# Side-chain swaps in a nanobody against an elongation factor domain

The target is an arthropod translation elongation factor EFTu/EF1A C-terminal domain-containing protein.

Target sequence: MVMAKPGTVKSHDHLETQVYVLSKEEGGRPKPFTSYFQPQMFCLTWDTSCQVTIPDKEMVMPGEDSKLILRLFKPMVIEQGQRFTLRDGMQTLGTGVVTKILPSLKEDDRQQLLEGKKAREKRLAAQSAKN

Starting nanobody, numbered sequentially along the chain: QVQLVESGGGLVQTGGSLRLSCAASGRTDSIITMGWFRQAPGKEREFVSSIRLLFDLTFYANSVKGRFTISRDNAKNTVYLQMNSLKAEDTAVYYCAASDSRTRGTIREKDFNYWGQGTQVTVSS

A model of the two together, with the target as the first chain:
Amino acid sequence: MVMAKPGTVKSHDHLETQVYVLSKEEGGRPKPFTSYFQPQMFCLTWDTSCQVTIPDKEMVMPGEDSKLILRLFKPMVIEQGQRFTLRDGMQTLGTGVVTKILPSLKEDDRQQLLEGKKAREKRLAAQSAKN
Amino acid sequence: QVQLVESGGGLVQTGGSLRLSCAASGRTDSIITMGWFRQAPGKEREFVSSIRLLFDLTFYANSVKGRFTISRDNAKNTVYLQMNSLKAEDTAVYYCAASDSRTRGTIREKDFNYWGQGTQVTVSS
């Protein structure tokens, strides 16, 4: 539990990070990933699901460093320079550091981020019925 | 463009300890990973330990886990290998290695492209 004064601790949901992705030999997840991958971010005493964007390339291979843009499902207390771990289920994906706090997600972007599979399917089914 | 110089090797009895040092010079700002390999007579060079510097992320061969510790100087450019509870099978030439690649891992010999000349560690009964 974090004790904080009003106005001295901020929550953020949009981060630029640098991450090292473990290789298979290092005990990491053996498959590459692309943008929109949704691992869990572990930091200090909290964790949250997040969505990844890879700004500089199409995919990240095991054993690579990469800049990752992370959109957190919940705003969390974090600062530039904070270290964290990414996991995919029970597998450690990699470790990273926050390099920049980005502007907070707009409401439309948060709604798309939180959209569930069933809600998307329901919307698409409604669109098809109209045709 | 990166030079690595090992020191701290020597003769030690079983159960003893040694601390190896590896000083890097040249274009040290390009170094991403540093590590240690060893080669016993008649054997292939094998991985011992490594550290991915930006993340302070460490790796160890199973044969040395719990006995060896890799660390770095906060001033950067130097890594250490603290070797405790030494055994006869730890006798080898120990090589410092470094990589300047963000697209390689930290465990395989081919992941590293700079190598020191080696320092002898001999463990006797």

All structures and binding effects described here are computed, and none has been tested by experiment.

## 1. R102K+I107V

Both swaps lie in the nanobody's CDR3 loop. R102 packs against target D65, forming a salt bridge and a backbone-to-backbone hydrogen bond with it, while I107 rests on target E26. The pair is predicted to be harmless but brings no gain, so the starting design remains the baseline. K102 keeps the packing and hydrogen bond without the salt bridge, and V107 touches target E25 as well as E26. The salt bridge may be dispensable, or the swaps may offset each other.

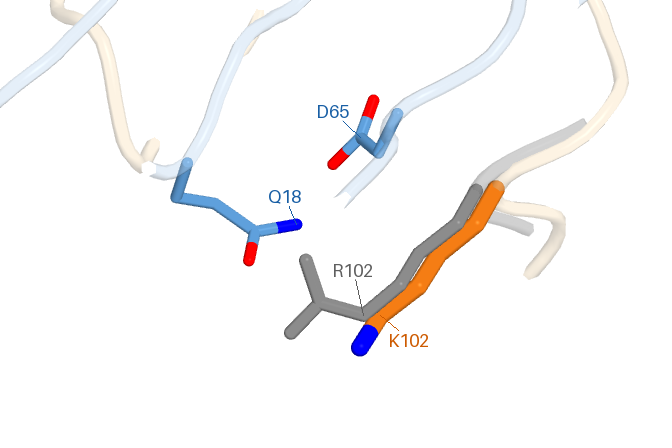
R102K beside target Q18 and D65, with the old side chain in gray, the new one in orange and target residues in blue. Throughout, dashed lines are the polar contacts of just the one model drawn; the discussion ignores those that don't recur across predictions.

## 2. L54M+L57P

In CDR2, the backbone of L54 hydrogen-bonds to target R83, and L57 packs against Y20 and T95 on the target's strands. Together these swaps are predicted to be harmful, and the model no longer places the nanobody reliably. Proline restricts the backbone and has less reach than leucine, so it could disturb the loop, although methionine may share the blame.

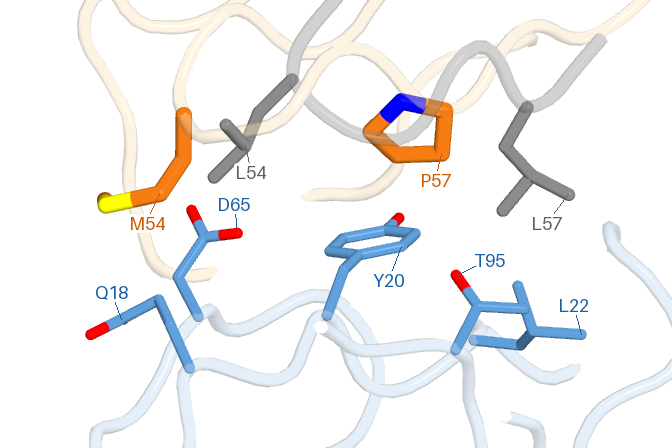
L54M+L57P near target Q18, Y20, L22, D65 and T95.

## 3. L57Q

This variant changes only L57, the CDR2 leucine lying on target Y20 and T95. The prediction is that glutamine is very harmful, and no dependable binding pose emerges. Because the two side chains are similar in size, polarity is the likely problem: an amide pays to shed its water and may find little compensation against a tyrosine ring.

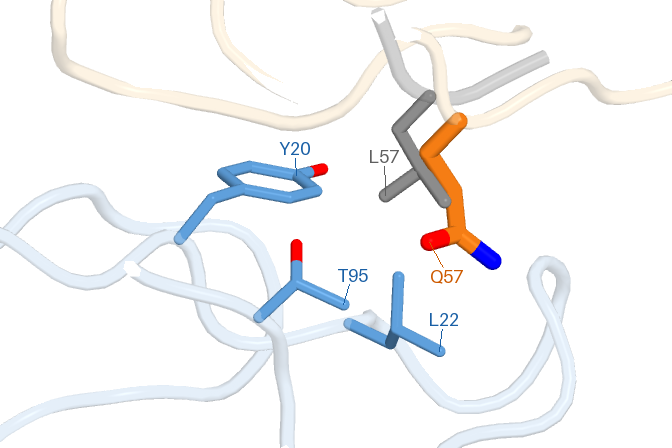
L57Q with target Y20, L22 and T95.

## 4. F55H+R102Y

F55 in CDR2 spreads across target Q18, V19, Y20, T95 and G96, and its backbone hydrogen-bonds to target R83. R102 is the CDR3 partner of target D65. Replacing both is predicted to be severely harmful, leaving the nanobody's position uncertain. Histidine offers a smaller, more polar ring, and tyrosine removes a positive charge beside an aspartate. Either could account for the loss.

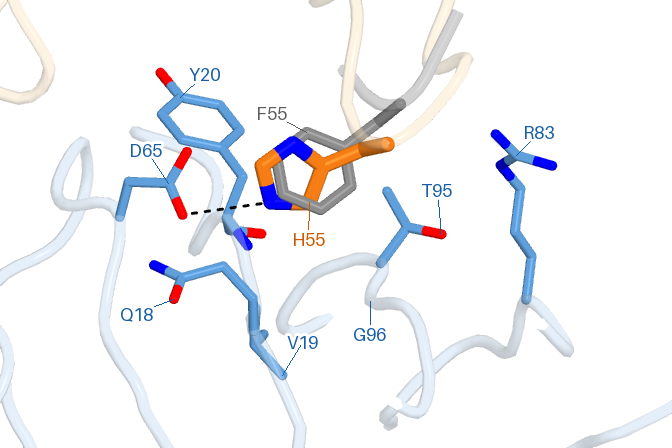
F55H among target Q18, V19, Y20, D65, R83, T95 and G96.

## 5. I32V+R102K

I32 in CDR1 only grazes target D65, the residue that R102 holds through packing, a salt bridge and a backbone hydrogen bond. This combination is predicted to be helpful and becomes the baseline. V32 has no persistent contact with the target, while K102 again retains everything but the salt bridge. These contacts do not explain the gain, and neither swap is tested alone.

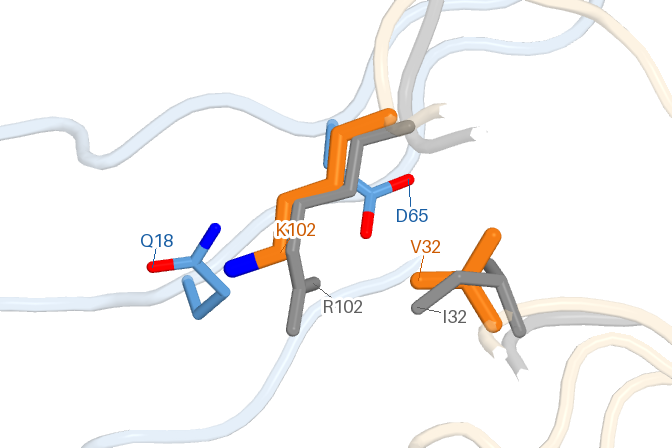
I32V+R102K near target Q18 and D65.

## 6. G105L

G105 in CDR3 lies in light contact with target Y20, E26 and G63. Leucine here is predicted to be very harmful, and the model cannot settle on a pose. The glycine may matter because it takes up so little space, or because it allows a backbone bend that other residues disfavor.

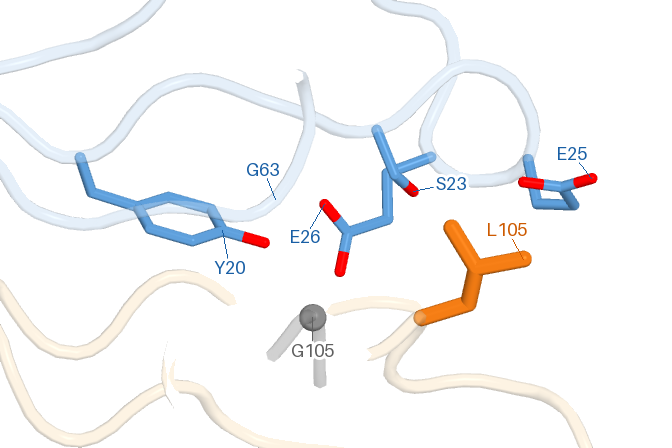
G105L surrounded by target Y20, S23, E25, E26 and G63.

## 7. F55L+T106V

In the baseline, F55 covers its patch of target strands and also touches target D65. T106 in CDR3 packs against target Y20 and E26, hydrogen-bonding to the latter through both backbone and side chain. The modeled effect of this pair is strongly harmful, with no trustworthy placement of the nanobody. Leucine lacks the flat ring, and valine keeps threonine's shape without its hydroxyl. Both losses are plausible causes.

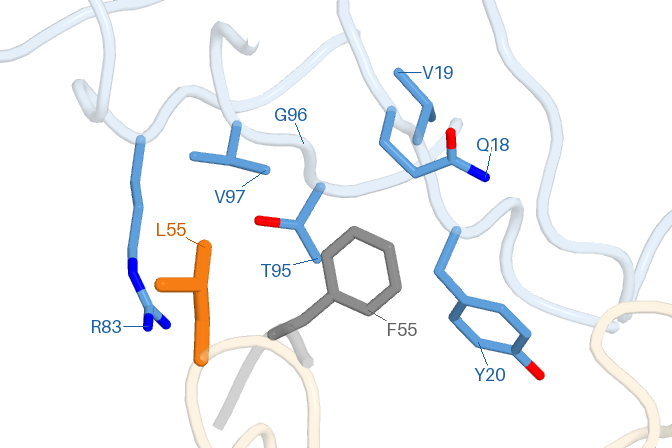
F55L with target Q18, V19, Y20, R83, T95, G96 and V97, the variant overlaid on the earlier design's pose.

## 8. F55M+G105A

These swaps replace the F55 ring on the target's strands and add a methyl group at G105, which brushes target Y20, E26 and G63. The variant is predicted to be very harmful, and its pose is unresolved. Flexible methionine may be a poor substitute for a rigid ring, or even alanine may crowd CDR3.

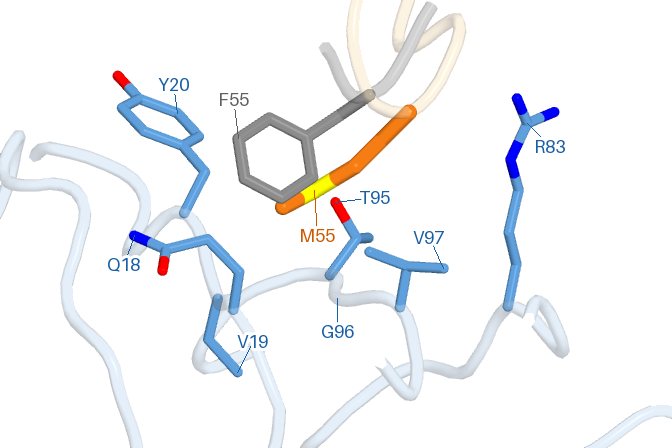
F55M beside target Q18, V19, Y20, R83, T95, G96 and V97.

## 9. L57F

L57, still packed on target Y20 and T95, now gives way to an aromatic residue. Phenylalanine is predicted to be helpful and joins the baseline. F57 keeps those contacts and extends to target L22 and E26. Nearby, nanobody F59 loses contact with target L22, while nanobody R52 gains a hydrogen bond to the backbone of target G63. The larger nonpolar face probably covers this surface more completely, consistent with the poor prediction for glutamine.

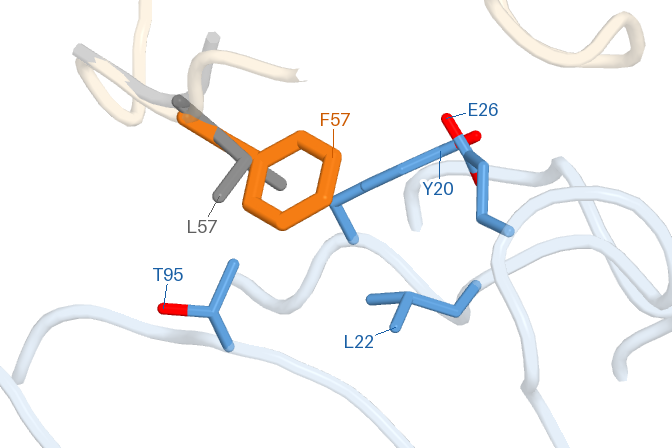
L57F against target Y20, L22, E26 and T95.

## 10. I107V

In the current baseline, I107 packs against E25 and E26 in a target helix. Tested alone, the swap to valine is predicted to be helpful, and it is carried forward. V107 touches the same glutamates, so the contacts offer no clear explanation. Its neutral showing alongside R102K in variant 1 suggests that the effect depends on the surrounding sequence.

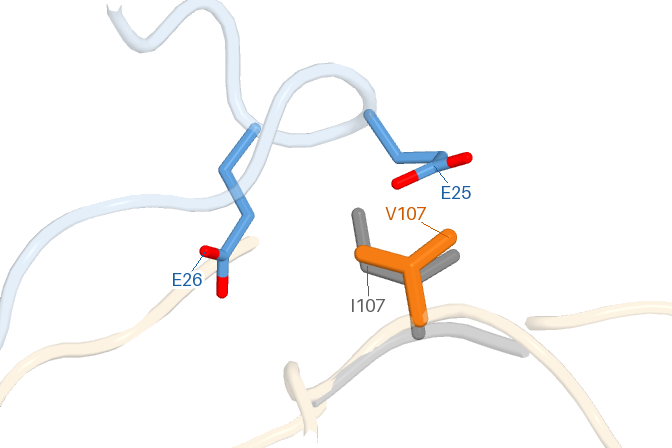
I107V next to target E25 and E26.

## 11. T103S

T103 in CDR3 packs against target E64. Serine is predicted to be harmless, with no real advantage, and the baseline keeps threonine. S103 makes only glancing contact with target G63 and E64, which suggests that the packing supplied by threonine's methyl group contributes little.

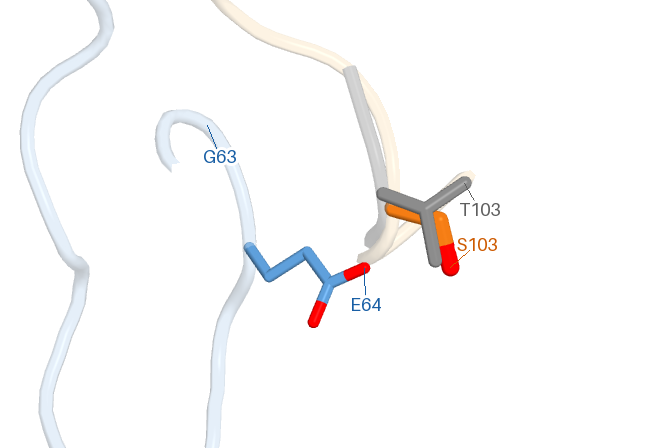
T103S beside target G63 and E64.

## 12. D56E

D56 in CDR2 packs against target R83 and forms a salt bridge with it. Lengthening this acid leaves predicted binding about the same, a harmless swap that is not retained. E56 keeps the packing but loses the salt bridge. Meanwhile, nanobody L54 regains the backbone hydrogen bond to target R83 seen in the starting design, and nanobody F59 touches target E25. These gains may balance the loss.

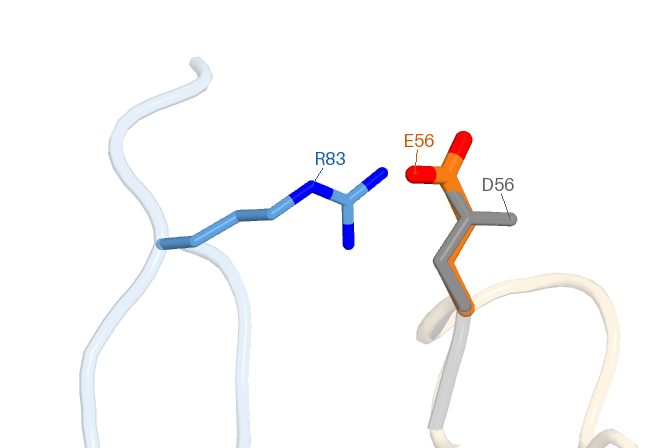
D56E alongside target R83.

## 13. T106D

T106 sits against target Y20 and E26 and hydrogen-bonds to the glutamate. Aspartate is predicted to be highly harmful. The nanobody adopts a different pose, in which D106 forms a salt bridge with target R83 and both packs against and hydrogen-bonds to target T95. Repulsion from target E26 probably disfavors the original arrangement, and the new contacts do not appear to compensate.

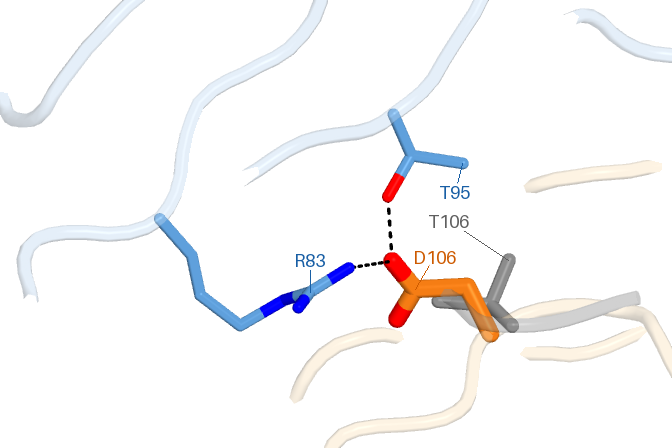
T106D with target R83 and T95, the old nanobody overlaid on the new pose.

## 14. T106I

Here the same threonine, with its hydrogen bond to target E26 and packing on target Y20, is replaced by a larger nonpolar residue. The predicted effect is harmful, though less so than that of aspartate. I106 retains packing and a backbone hydrogen bond to target E26, but loses the side-chain hydrogen bond and the contact with target Y20. Nanobody F57 also loses touch with target E26. Taken with the valine and aspartate variants, this points to a need for a small, uncharged hydrogen-bond donor.

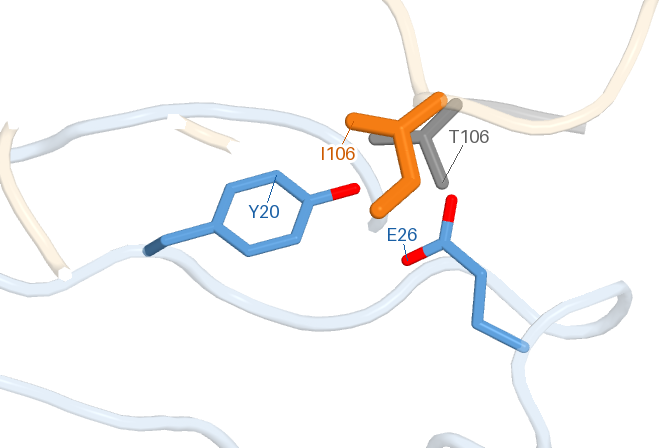
T106I near target Y20 and E26.

## 15. F57R

F57 spans target Y20, L22, E26 and T95. Arginine in its place is predicted to be very harmful and yields no credible pose. Although it could in principle pair with target E26, its charged group probably suits the tyrosine and leucine surface poorly. As with glutamine, the position appears to resist polar side chains.

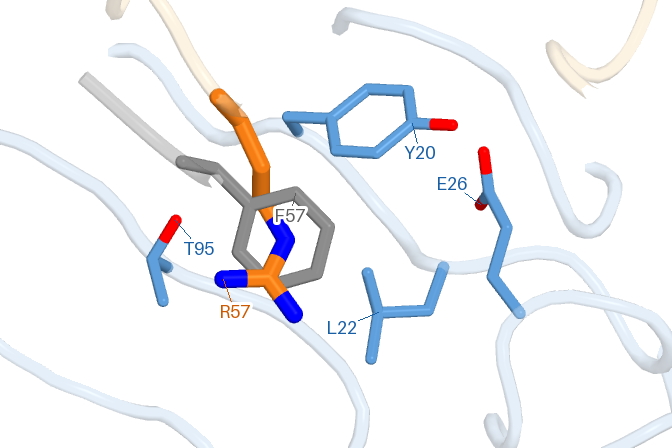
F57R among target Y20, L22, E26 and T95.

## 16. F55Y+R104D

F55 covers target Q18, V19, Y20, D65, T95 and G96, while R104 in CDR3 forms a backbone-to-backbone hydrogen bond with target G63. A strongly harmful effect is predicted for the pair. Y55 shifts to target Q18, V97 and T99, with a backbone hydrogen bond to target R83, and D104 merely skims target Y20 and G63.

The rest of CDR2 rearranges as well. D56 loses its salt bridge, R52 gains packing on target D65, and F57 trades target L22 and E26 for V19 and G96. The added hydroxyl may not fit the phenylalanine's site, or the new acid may be repelled by nearby target E64 and D65. This variant cannot separate the two.

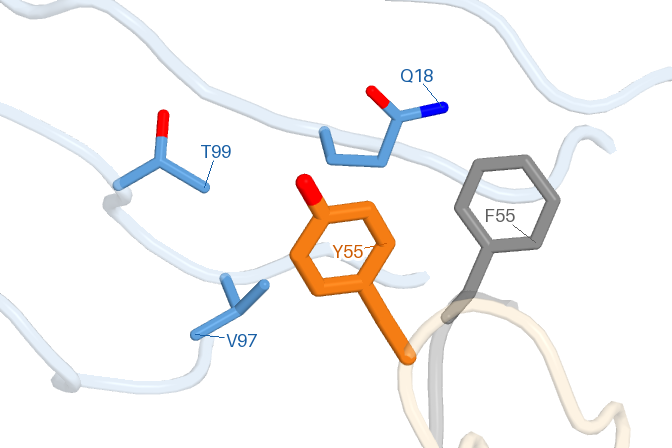
F55Y with target Q18, V97 and T99, the old nanobody overlaid on the new pose.

## 17. F59Y

F59 in CDR2 packs against target E26. Adding a hydroxyl to its ring is predicted to be very harmful, and the binding pose becomes uncertain. The known contact does not explain so large an effect, although the hydroxyl might crowd the target helix or be buried without a partner.

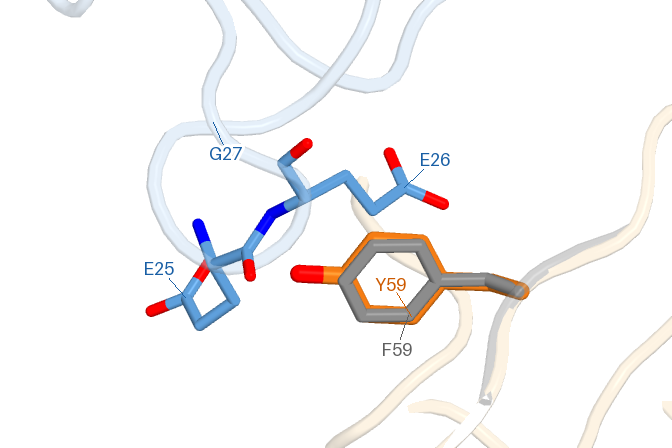
F59Y near target E25, E26 and G27, the variant overlaid on the earlier design's pose.

## What the target favors

The best design is variant 10, which carries I32V+L57F+R102K+I107V. It is predicted to bind far better than the starting nanobody, and its interface is modeled with confidence.

Final sequence: QVQLVESGGGLVQTGGSLRLSCAASGRTDSIVTMGWFRQAPGKEREFVSSIRLLFDFTFYANSVKGRFTISRDNAKNTVYLQMNSLKAEDTAVYYCAASDSKTRGTVREKDFNYWGQGTQVTVSS

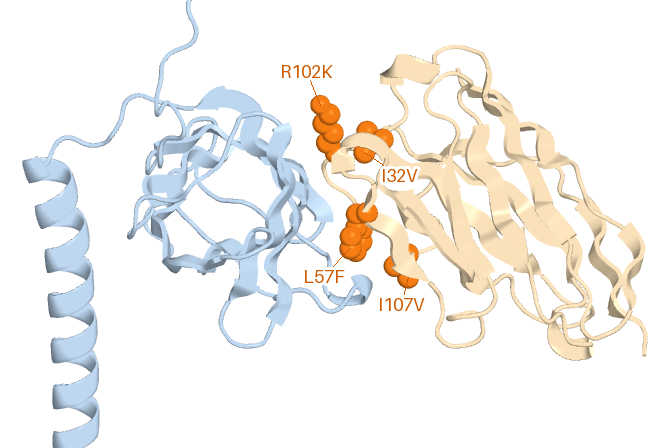
The final complex, with the target in pale blue, the nanobody in pale orange and the side chains that differ from the start as orange spheres.

The predictions favor phenylalanines at nanobody positions 55, 57 and 59, covering the strand surface around target Y20 and T95 and extending to target L22 and E26. The evidence is clearest at 57, where phenylalanine improves on leucine and both glutamine and arginine are strongly disfavored. At 59, even tyrosine is best avoided. Every variant that replaces F55 fares badly, but each includes a second swap, so that preference is less certain.

Around this patch, nanobody R52 pairs with target D65 and D56 with target R83, while the backbones of K102 and R104 hydrogen-bond to target D65 and G63. Some of these contacts appear to leave latitude: glutamate at 56 and serine at 103 are tolerated, and lysine serves at 102 without a salt bridge.

Beside the target's acidic helix, the predictions favor glycine at 105, threonine at 106 to hydrogen-bond with target E26, and a compact valine at 107. They argue against bulk at 105, against an acid or a purely nonpolar side chain at 106, and against polar or charged groups at 57.